Scientist: The target is a DUF5335 family protein from Thiohalocapsa: MAHAEIHSPDHTRTDTLMRTETVPPNAWPDACADFSRTHHGWLVQVLTLPTTAVADGDRTSAKEIAADLPLAEVAAVAADPLPNIDIRVGDQRRRTVQRVERPKSLKIEKDPDGAVMGLRIDDSDGVTTLVHFRTVMPTERLDGLAASEH

The starting design is an 81-residue minibinder: SEAQKILNKYIPKIDEKLDEFIKKNPGATKSEIAQHVFNDLQAAIYKELDENDVELSDKDYEKMDKELIEEIYKVFRKKLQ

Predicted structure:
């Protein structure tokens, strides 16, 4: 083998040690705008599932809203008492919009080295929406190279 | 094939994309740099495939992603030396 496996199985992303950064609600508009600008056009999977199933790693009740569509926008849209969060994927002709009503938390998901892996939005009705970048670069090949050169 | 021609169009852009991101993001980790460049190029490649009505199987997309990943690491390793 000339190199380590480049592409992990899709479910391995959910098994990776992951950090989350909670975005306070007053920062949702700016964080959504920044996320959209930084990751515009990146291919995303969008899922909804029960919040309890996320912790259990149980995808049997997941609904796939989008598979490998380009991210167009994530936006906080004014509503009471907190904004709704809209997720727009696809192009003008094949656009899918997922609206998360009554969201209670917004978290940016990162790998241990800080690369953004996606978003997690939990709503007040016990449903979680995940926006995930499907392909994860194998970071251990870079870490091994850098470590061996010291 | 048309898919390979499109991929080959973007492989030479890896070096400048890495340099550009590193310059704009001097505190970025190696993971952030590699992932960002991969996702930007993947997005551009997939958009061009769609614009040219090139349809690939899931397996062929995975092979293309793997090839892009390998080429990014090849260039990035040279920059880290």
């Amino acid at each position: 083998m000339a190199h380590a496996e480049i592409h992990s199985p899709d479910h391995t992303r959910t098994d990776t040690l992951m950090r989350t950064e909670t975005v306070p609600p007053n920062a949702w508009p700016d964080a959504c705008a920044d996320f959209s600008r930084t990751h515009h056009g990146w291919l995303v999977q969008v899922l909804t599932l029960p919040t309890t199933a996320v912790a259990d790693g149980d995808r049997t009740s997941a609904k796939e809203i989008a598979a490998d569509l380009p991210l167009a926008e994530v936006a906080a849209v004014a509503a009471d008492p907190l904004p709704n969060i809209d997720i727009r994927v696809g192009d003008q002709r094949r656009r899918t919009v997922q609206r998360v009503e009554r969201p209670k938390s917004l978290k940016i998901e990162k790998d241990p080295d800080g690369a953004v892996m996606g978003l997690r939005i939990d709503d007040s009705d016990g449903v979680t929406t995940l926006v995930h970048f499907r392909t994860v670069m194998p970071t251990e090949r870079l870490d091994g190279l850098a470590a061996s050169e010291h | 094939s048309e898919a390979q021609k499109i991929l080959n169009k973007y492989i030479p852009k890896i070096d400048e994309k890495l340099d550009e991101f590193i310059k704009k993001n001097p505190g970025a980790t190696k993971s952030e740099i590699a992932q960002h460049v991969f996702n930007d190029l993947q997005a551009a490649i997939y958009k061009e495939l769609d614009e040219n009505d090139v349809e690939l199987s899931d397996k062929d997309y995975e092979k293309m992603d793997k090839e892009l990943i390998e080429e990014i690491y090849k260039v990035f390793r040279k920059k880290l030396q």

How does it sit?

Colleague: Its second helix lies across target W42, L43 and M137, while its third covers target M137, P138, R141 and L142. All structures and binding changes here are computed predictions, not observations.

Scientist: Evaluate D58E with Y61K, in the binder's third helix, where neither old residue has a steady target contact.

Colleague: This variant probably outperforms the start, and both edits stay. E58 forms a salt bridge with target R134, though it sits near the like-charged target D68. K61 pairs with that aspartate and rests against the arginine. Complementing both charges likely helps, but neither edit can be credited alone.

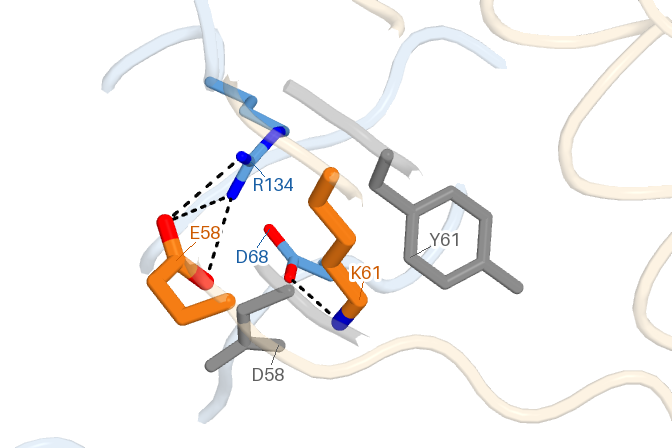
D58E and Y61K by target D68 and R134, with old side chains gray, new ones orange and target residues blue. These views use one predicted model apiece and draw its polar contacts as dashes; the discussion ignores those that don't recur across predictions.

Scientist: Do Y73V and R77F improve affinity? In that helix, Y73 lies against target M137, P138, R141 and L142 and hydrogen-bonds to the proline's backbone, while R77 touches target D143.

Colleague: No, predicted affinity is about equal, so neither is kept. V73 only grazes the target and binder F76 loses target L142, but F77 meets target G144 and L145, perhaps compensating.

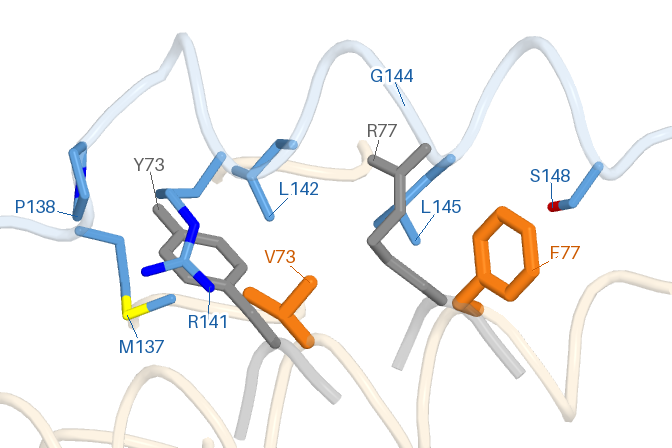
Y73V and R77F near target M137, P138, R141, L142, G144 and L145.

Scientist: Tighter or looser after N39H? This second-helix asparagine rests on target W42.

Colleague: Tighter, by prediction, and it joins the best design so far. H39 keeps that contact and hydrogen-bonds to the backbone of target T135. Binder A43 and Y46 gain contacts, while binder T29 and S31 let go around target D113. The ring plausibly suits a site offering both an aromatic surface and a polar partner.

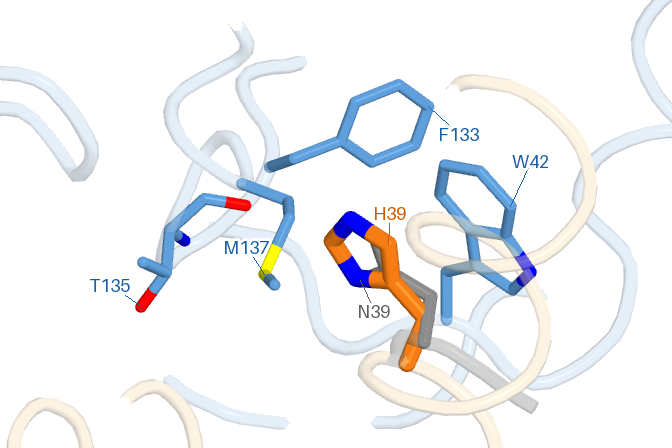
N39H among target W42, F133, T135 and M137.

Scientist: Do F38L and I69Y strengthen the hold? F38, in the second helix, touches target T135 and M137; I69, in the third, touches target M137 and P138.

Colleague: No, modelled binding stays roughly where it was, and both are dropped. Those contacts persist, and Y69 adds target T135. The binder shifts, regaining contacts near target D113 but losing some at target L43 and D68, possibly an even trade.

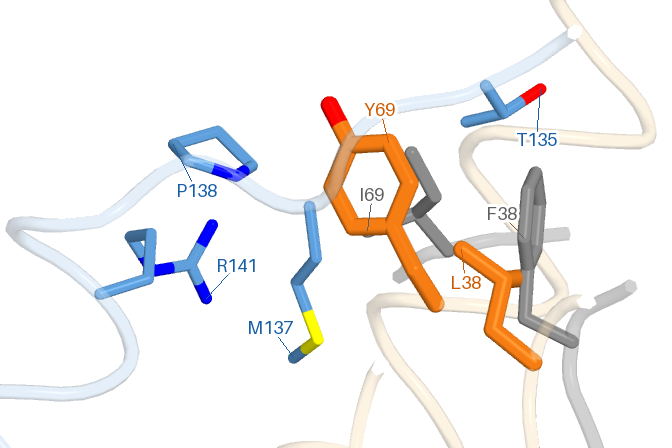
F38L and I69Y beside target T135, M137, P138 and R141.

Scientist: Evaluate Q35E with E70D. Second-helix Q35 touches target M137 and bonds to its backbone; third-helix E70 has a salt bridge to target R141.

Colleague: The pair probably outperforms the best design so far and is carried forward. E35 loses the backbone bond but lies against both target W42 and M137, while D70 keeps the bridge. Binder Y73 gains packing against target P138, and binder D65 loses a hydrogen bond to target T135. A snugger fit may explain the gain.

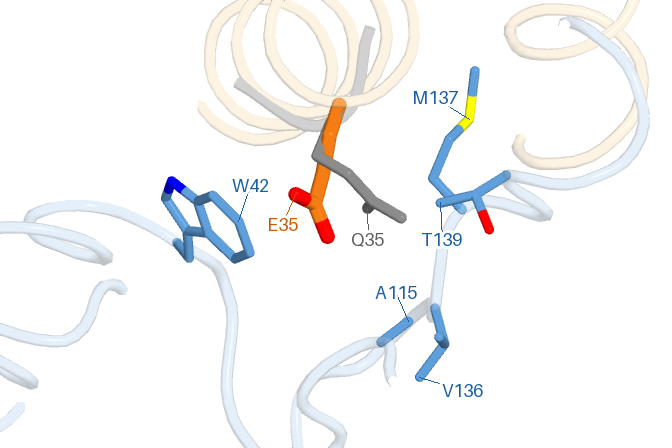
Q35E with target W42, A115, V136, M137 and T139.

Scientist: Do A43L and Q81A give better affinity? Second-helix A43 touches target L43, and Q81, at the binder's end, has no steady partner.

Colleague: No, computed affinity is about equal, and neither stays. The new leucine meets target G41 and P70 instead, apparently exchanging one contact patch for another. A81 stays free.

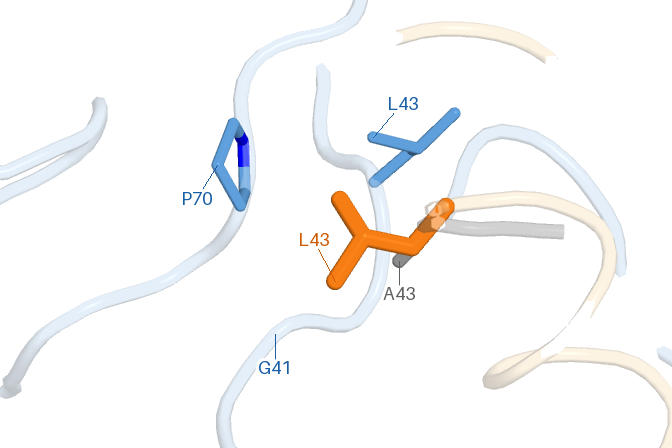
A43L near target G41, L43 and P70.

Scientist: Tighter or looser with D70E and Q81Y? That restores the longer acid opposite target R141 and changes the free end.

Colleague: Neither, really, in the prediction, so both are set aside. E70 keeps the bridge and Y81 finds no lasting contact. Either acid seems to serve, which hints that Q35E mattered more in the earlier pair.

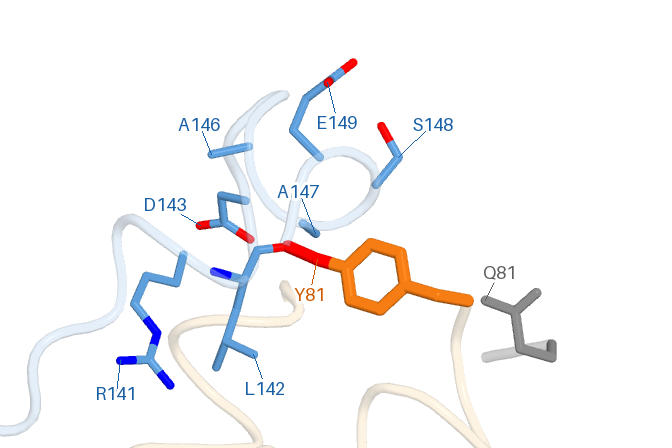
Q81Y with target R141, L142, D143 and A146 through E149.

Scientist: Do E58N and Y73A strengthen binding? E58 pairs with target R134, and Y73 covers the patch around target P138.

Colleague: No, predicted binding weakens, and the variant is dropped. N58 makes a hydrogen bond in place of the salt bridge, A73 retains only target R141, and binder Q42 loses its bond to target T135. Lost charge pairing, lost packing or both could be responsible.

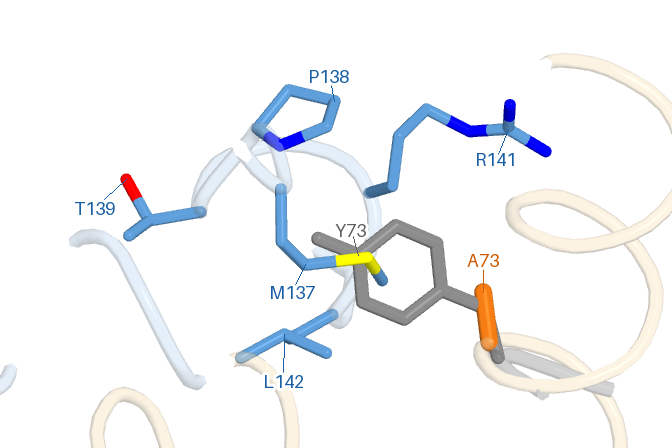
Y73A beside target M137, P138, T139, R141 and L142.

Scientist: Evaluate K30R, early in the second helix, where the lysine just brushes target L142.

Colleague: It probably matches the best design so far and isn't kept. Arginine also skims target A146, E149 and H150, likely too lightly to matter.

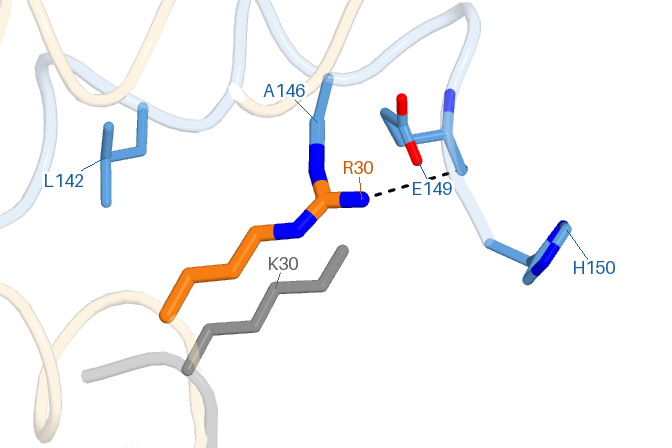
K30R near target L142, A146, E149 and H150.

Scientist: Is affinity better with H39N and Y73L? H39 touches target W42 and bonds to the backbone of target T135; Y73 bonds to that of target P138.

Colleague: No, it is predicted to be about equal, so H39 and Y73 remain. Both backbone bonds go, though N39 still meets target W42 and L73 covers target M137, R141 and L142. Given the earlier gain from histidine, the contacts don't readily explain this. Leucine, or binder D65 regaining target T135, may compensate.

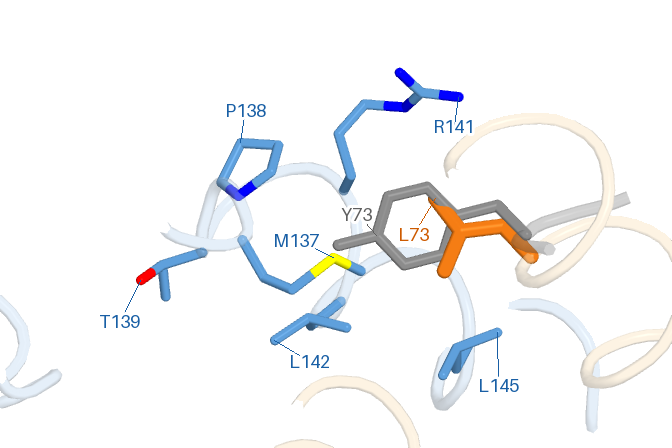
Y73L among target M137, P138, R141, L142 and L145.

Scientist: Tighter or looser after Q42F and F76L? Second-helix Q42 touches target L43 and hydrogen-bonds to target T135; third-helix F76 rests on target L142.

Colleague: Far looser, as modelled, and both are rejected. F42 keeps the packing but cannot make the hydrogen bond, and the smaller L76 has no steady contact. The binder shifts, with its E35 leaving target W42 and its F38 leaving target T135. Either edit may have removed an anchor.

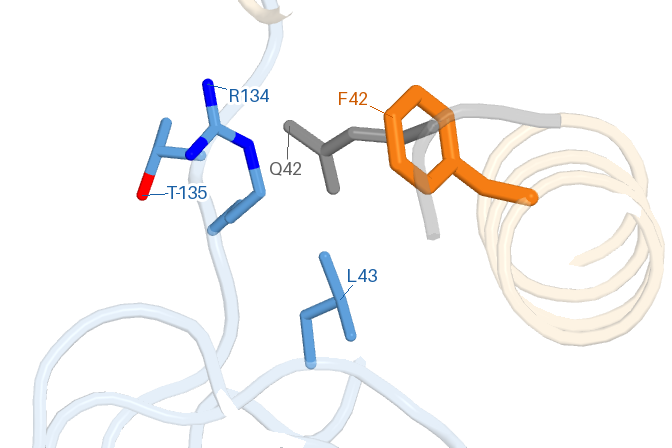
Q42F beside target L43, R134 and T135.

Scientist: Do Y73H and Q81T strengthen the hold? They replace the tyrosine over target M137, P138, R141 and L142, and the free terminal glutamine.

Colleague: No, expected binding hardly moves, and neither is adopted. H73 keeps the backbone bond and touches target P138 and L142, T81 stays free, and binder D70 loses its salt bridge. The smaller ring seems to preserve enough of the tyrosine's role.

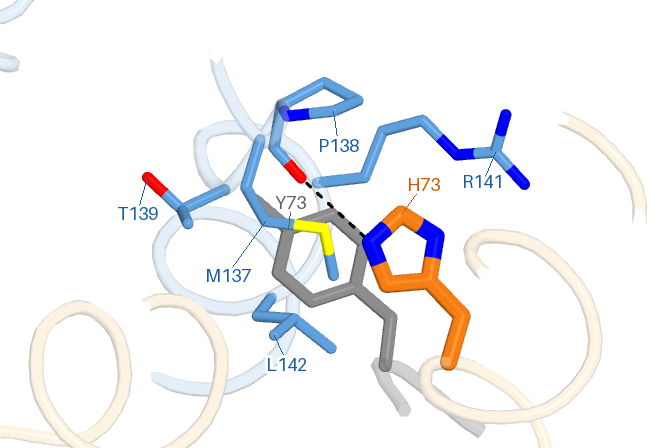
Y73H with target M137, P138, T139, R141 and L142.

Scientist: Evaluate A43W with Y46I. Both second-helix residues touch target L43, and Y46 also lies against target D68 and R134, hydrogen-bonding to the arginine.

Colleague: This variant probably underperforms the best design so far by a wide margin and is discarded. W43 meets target L43 and P70, but I46 keeps only target L43. Binder H36 loses its packing against target W42, and binder D50 its bridge to target R94. Isoleucine lacks tyrosine's reach and hydroxyl, a plausible cause, though tryptophan's bulk may also hurt where leucine was tolerated.

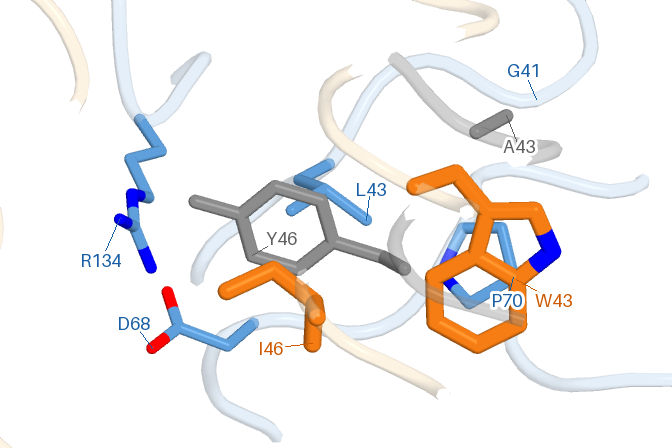
A43W and Y46I among target G41, L43, D68, P70 and R134.

Scientist: Does H39S alone improve affinity? It removes the ring that meets target W42 and bonds to target T135.

Colleague: No, predicted affinity is poorer, so histidine stays. Serine still touches the tryptophan but misses the backbone bond, and binder Y73 loses packing against target P138. Serine is probably too short to serve both partners. Asparagine also missed that bond, although it cost nothing evident alongside Y73L.

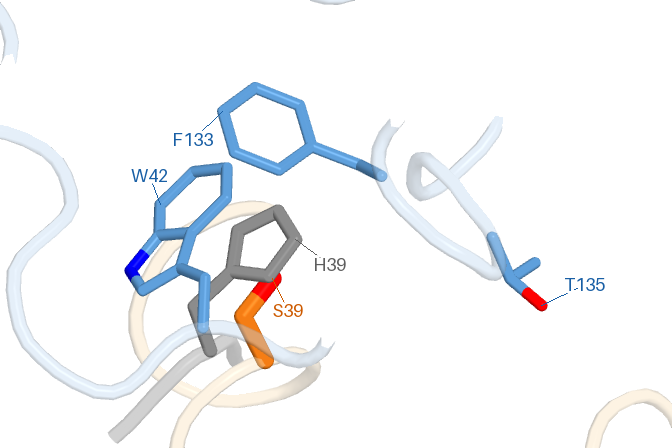
H39S near target W42, F133 and T135.

Scientist: Tighter or looser after D50Q? This second-helix aspartate forms salt bridges with target R93 and R94.

Colleague: Neither, by prediction, and D50 is retained. Glutamine loses both bridges and merely brushes target R94. Such pairs may contribute little when water competes for the charges.

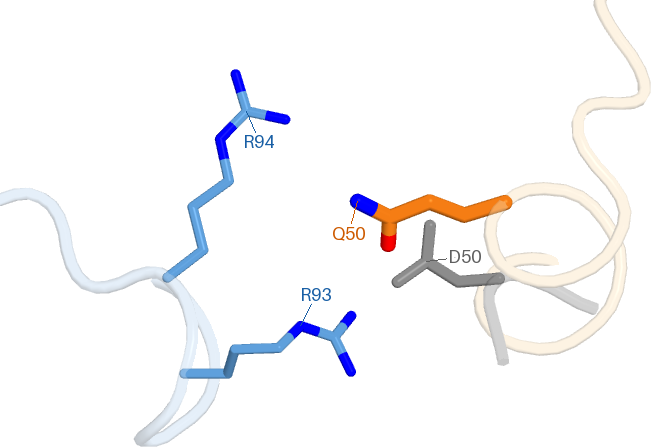
D50Q beside target R93 and R94.

Scientist: Do D50E and I72V strengthen binding? D50 pairs with those same arginines, and third-helix I72 grazes target M137.

Colleague: No, computed binding stays about level, so neither is taken up. E50 bridges only to target R94, and V72 settles against target M137. Both conservative edits appear easy to accommodate.

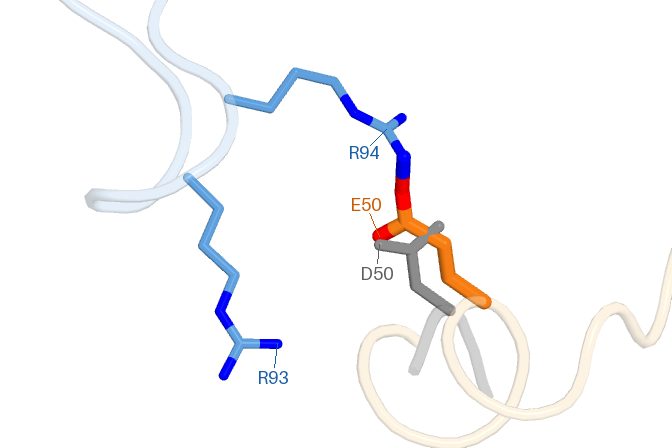
D50E with target R93 and R94.

Scientist: Evaluate R77A, where the third-helix arginine now lies against target L145.

Colleague: It probably matches the best design so far and is left out. Alanine scarcely reaches that leucine, suggesting the contact is dispensable.

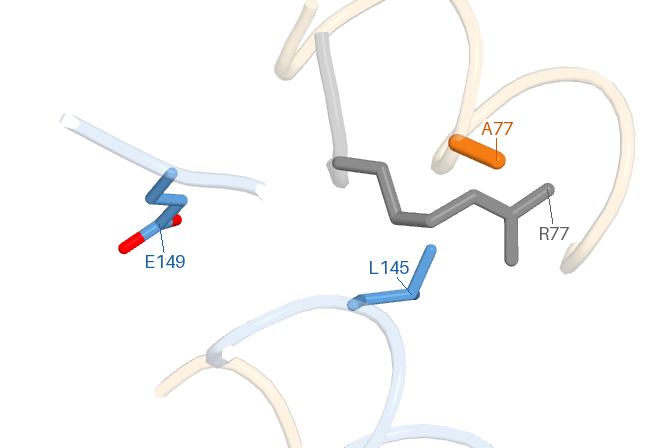
R77A near target L145 and E149.

Scientist: Which design is best overall?

Colleague: The one carrying Q35E, N39H, D58E, Y61K and E70D, with a confidently modelled interface and far better predicted binding than the start: SEAQKILNKYIPKIDEKLDEFIKKNPGATKSEIAEHVFHDLQAAIYKELDENDVELSEKDKEKMDKELIDEIYKVFRKKLQ

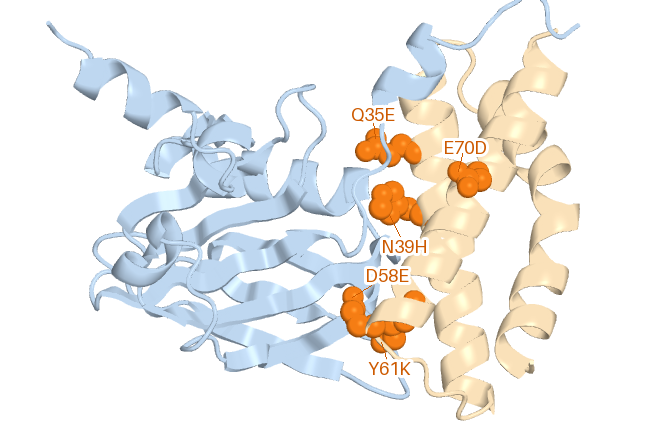
The final complex, with the target pale blue, the binder pale orange and side chains that differ from the start as orange spheres.

Scientist: What does this target want from a binder?

Colleague: The predictions favor packing combined with well-placed polar groups. On the binder's second helix, that means E35 and H39 against target W42, H39 and Q42 hydrogen-bonding to target T135, and Y46 reaching target R134. On the third, they favor acidic E58 and basic K61 opposite target R134 and D68. Binder F38, I69, Y73 and F76 supply hydrophobic cover for target M137, P138 and L142.

Binder positions 30, 50, 77 and 81 look permissive, 70 takes either acid, and 73 accepts valine, leucine or histidine in the combinations tried. The predictions argue against serine at 39, against E58N with Y73A, and most strongly against Q42F with F76L or A43W with Y46I, both of which replace a central hydrogen-bonding side chain with a purely hydrophobic one.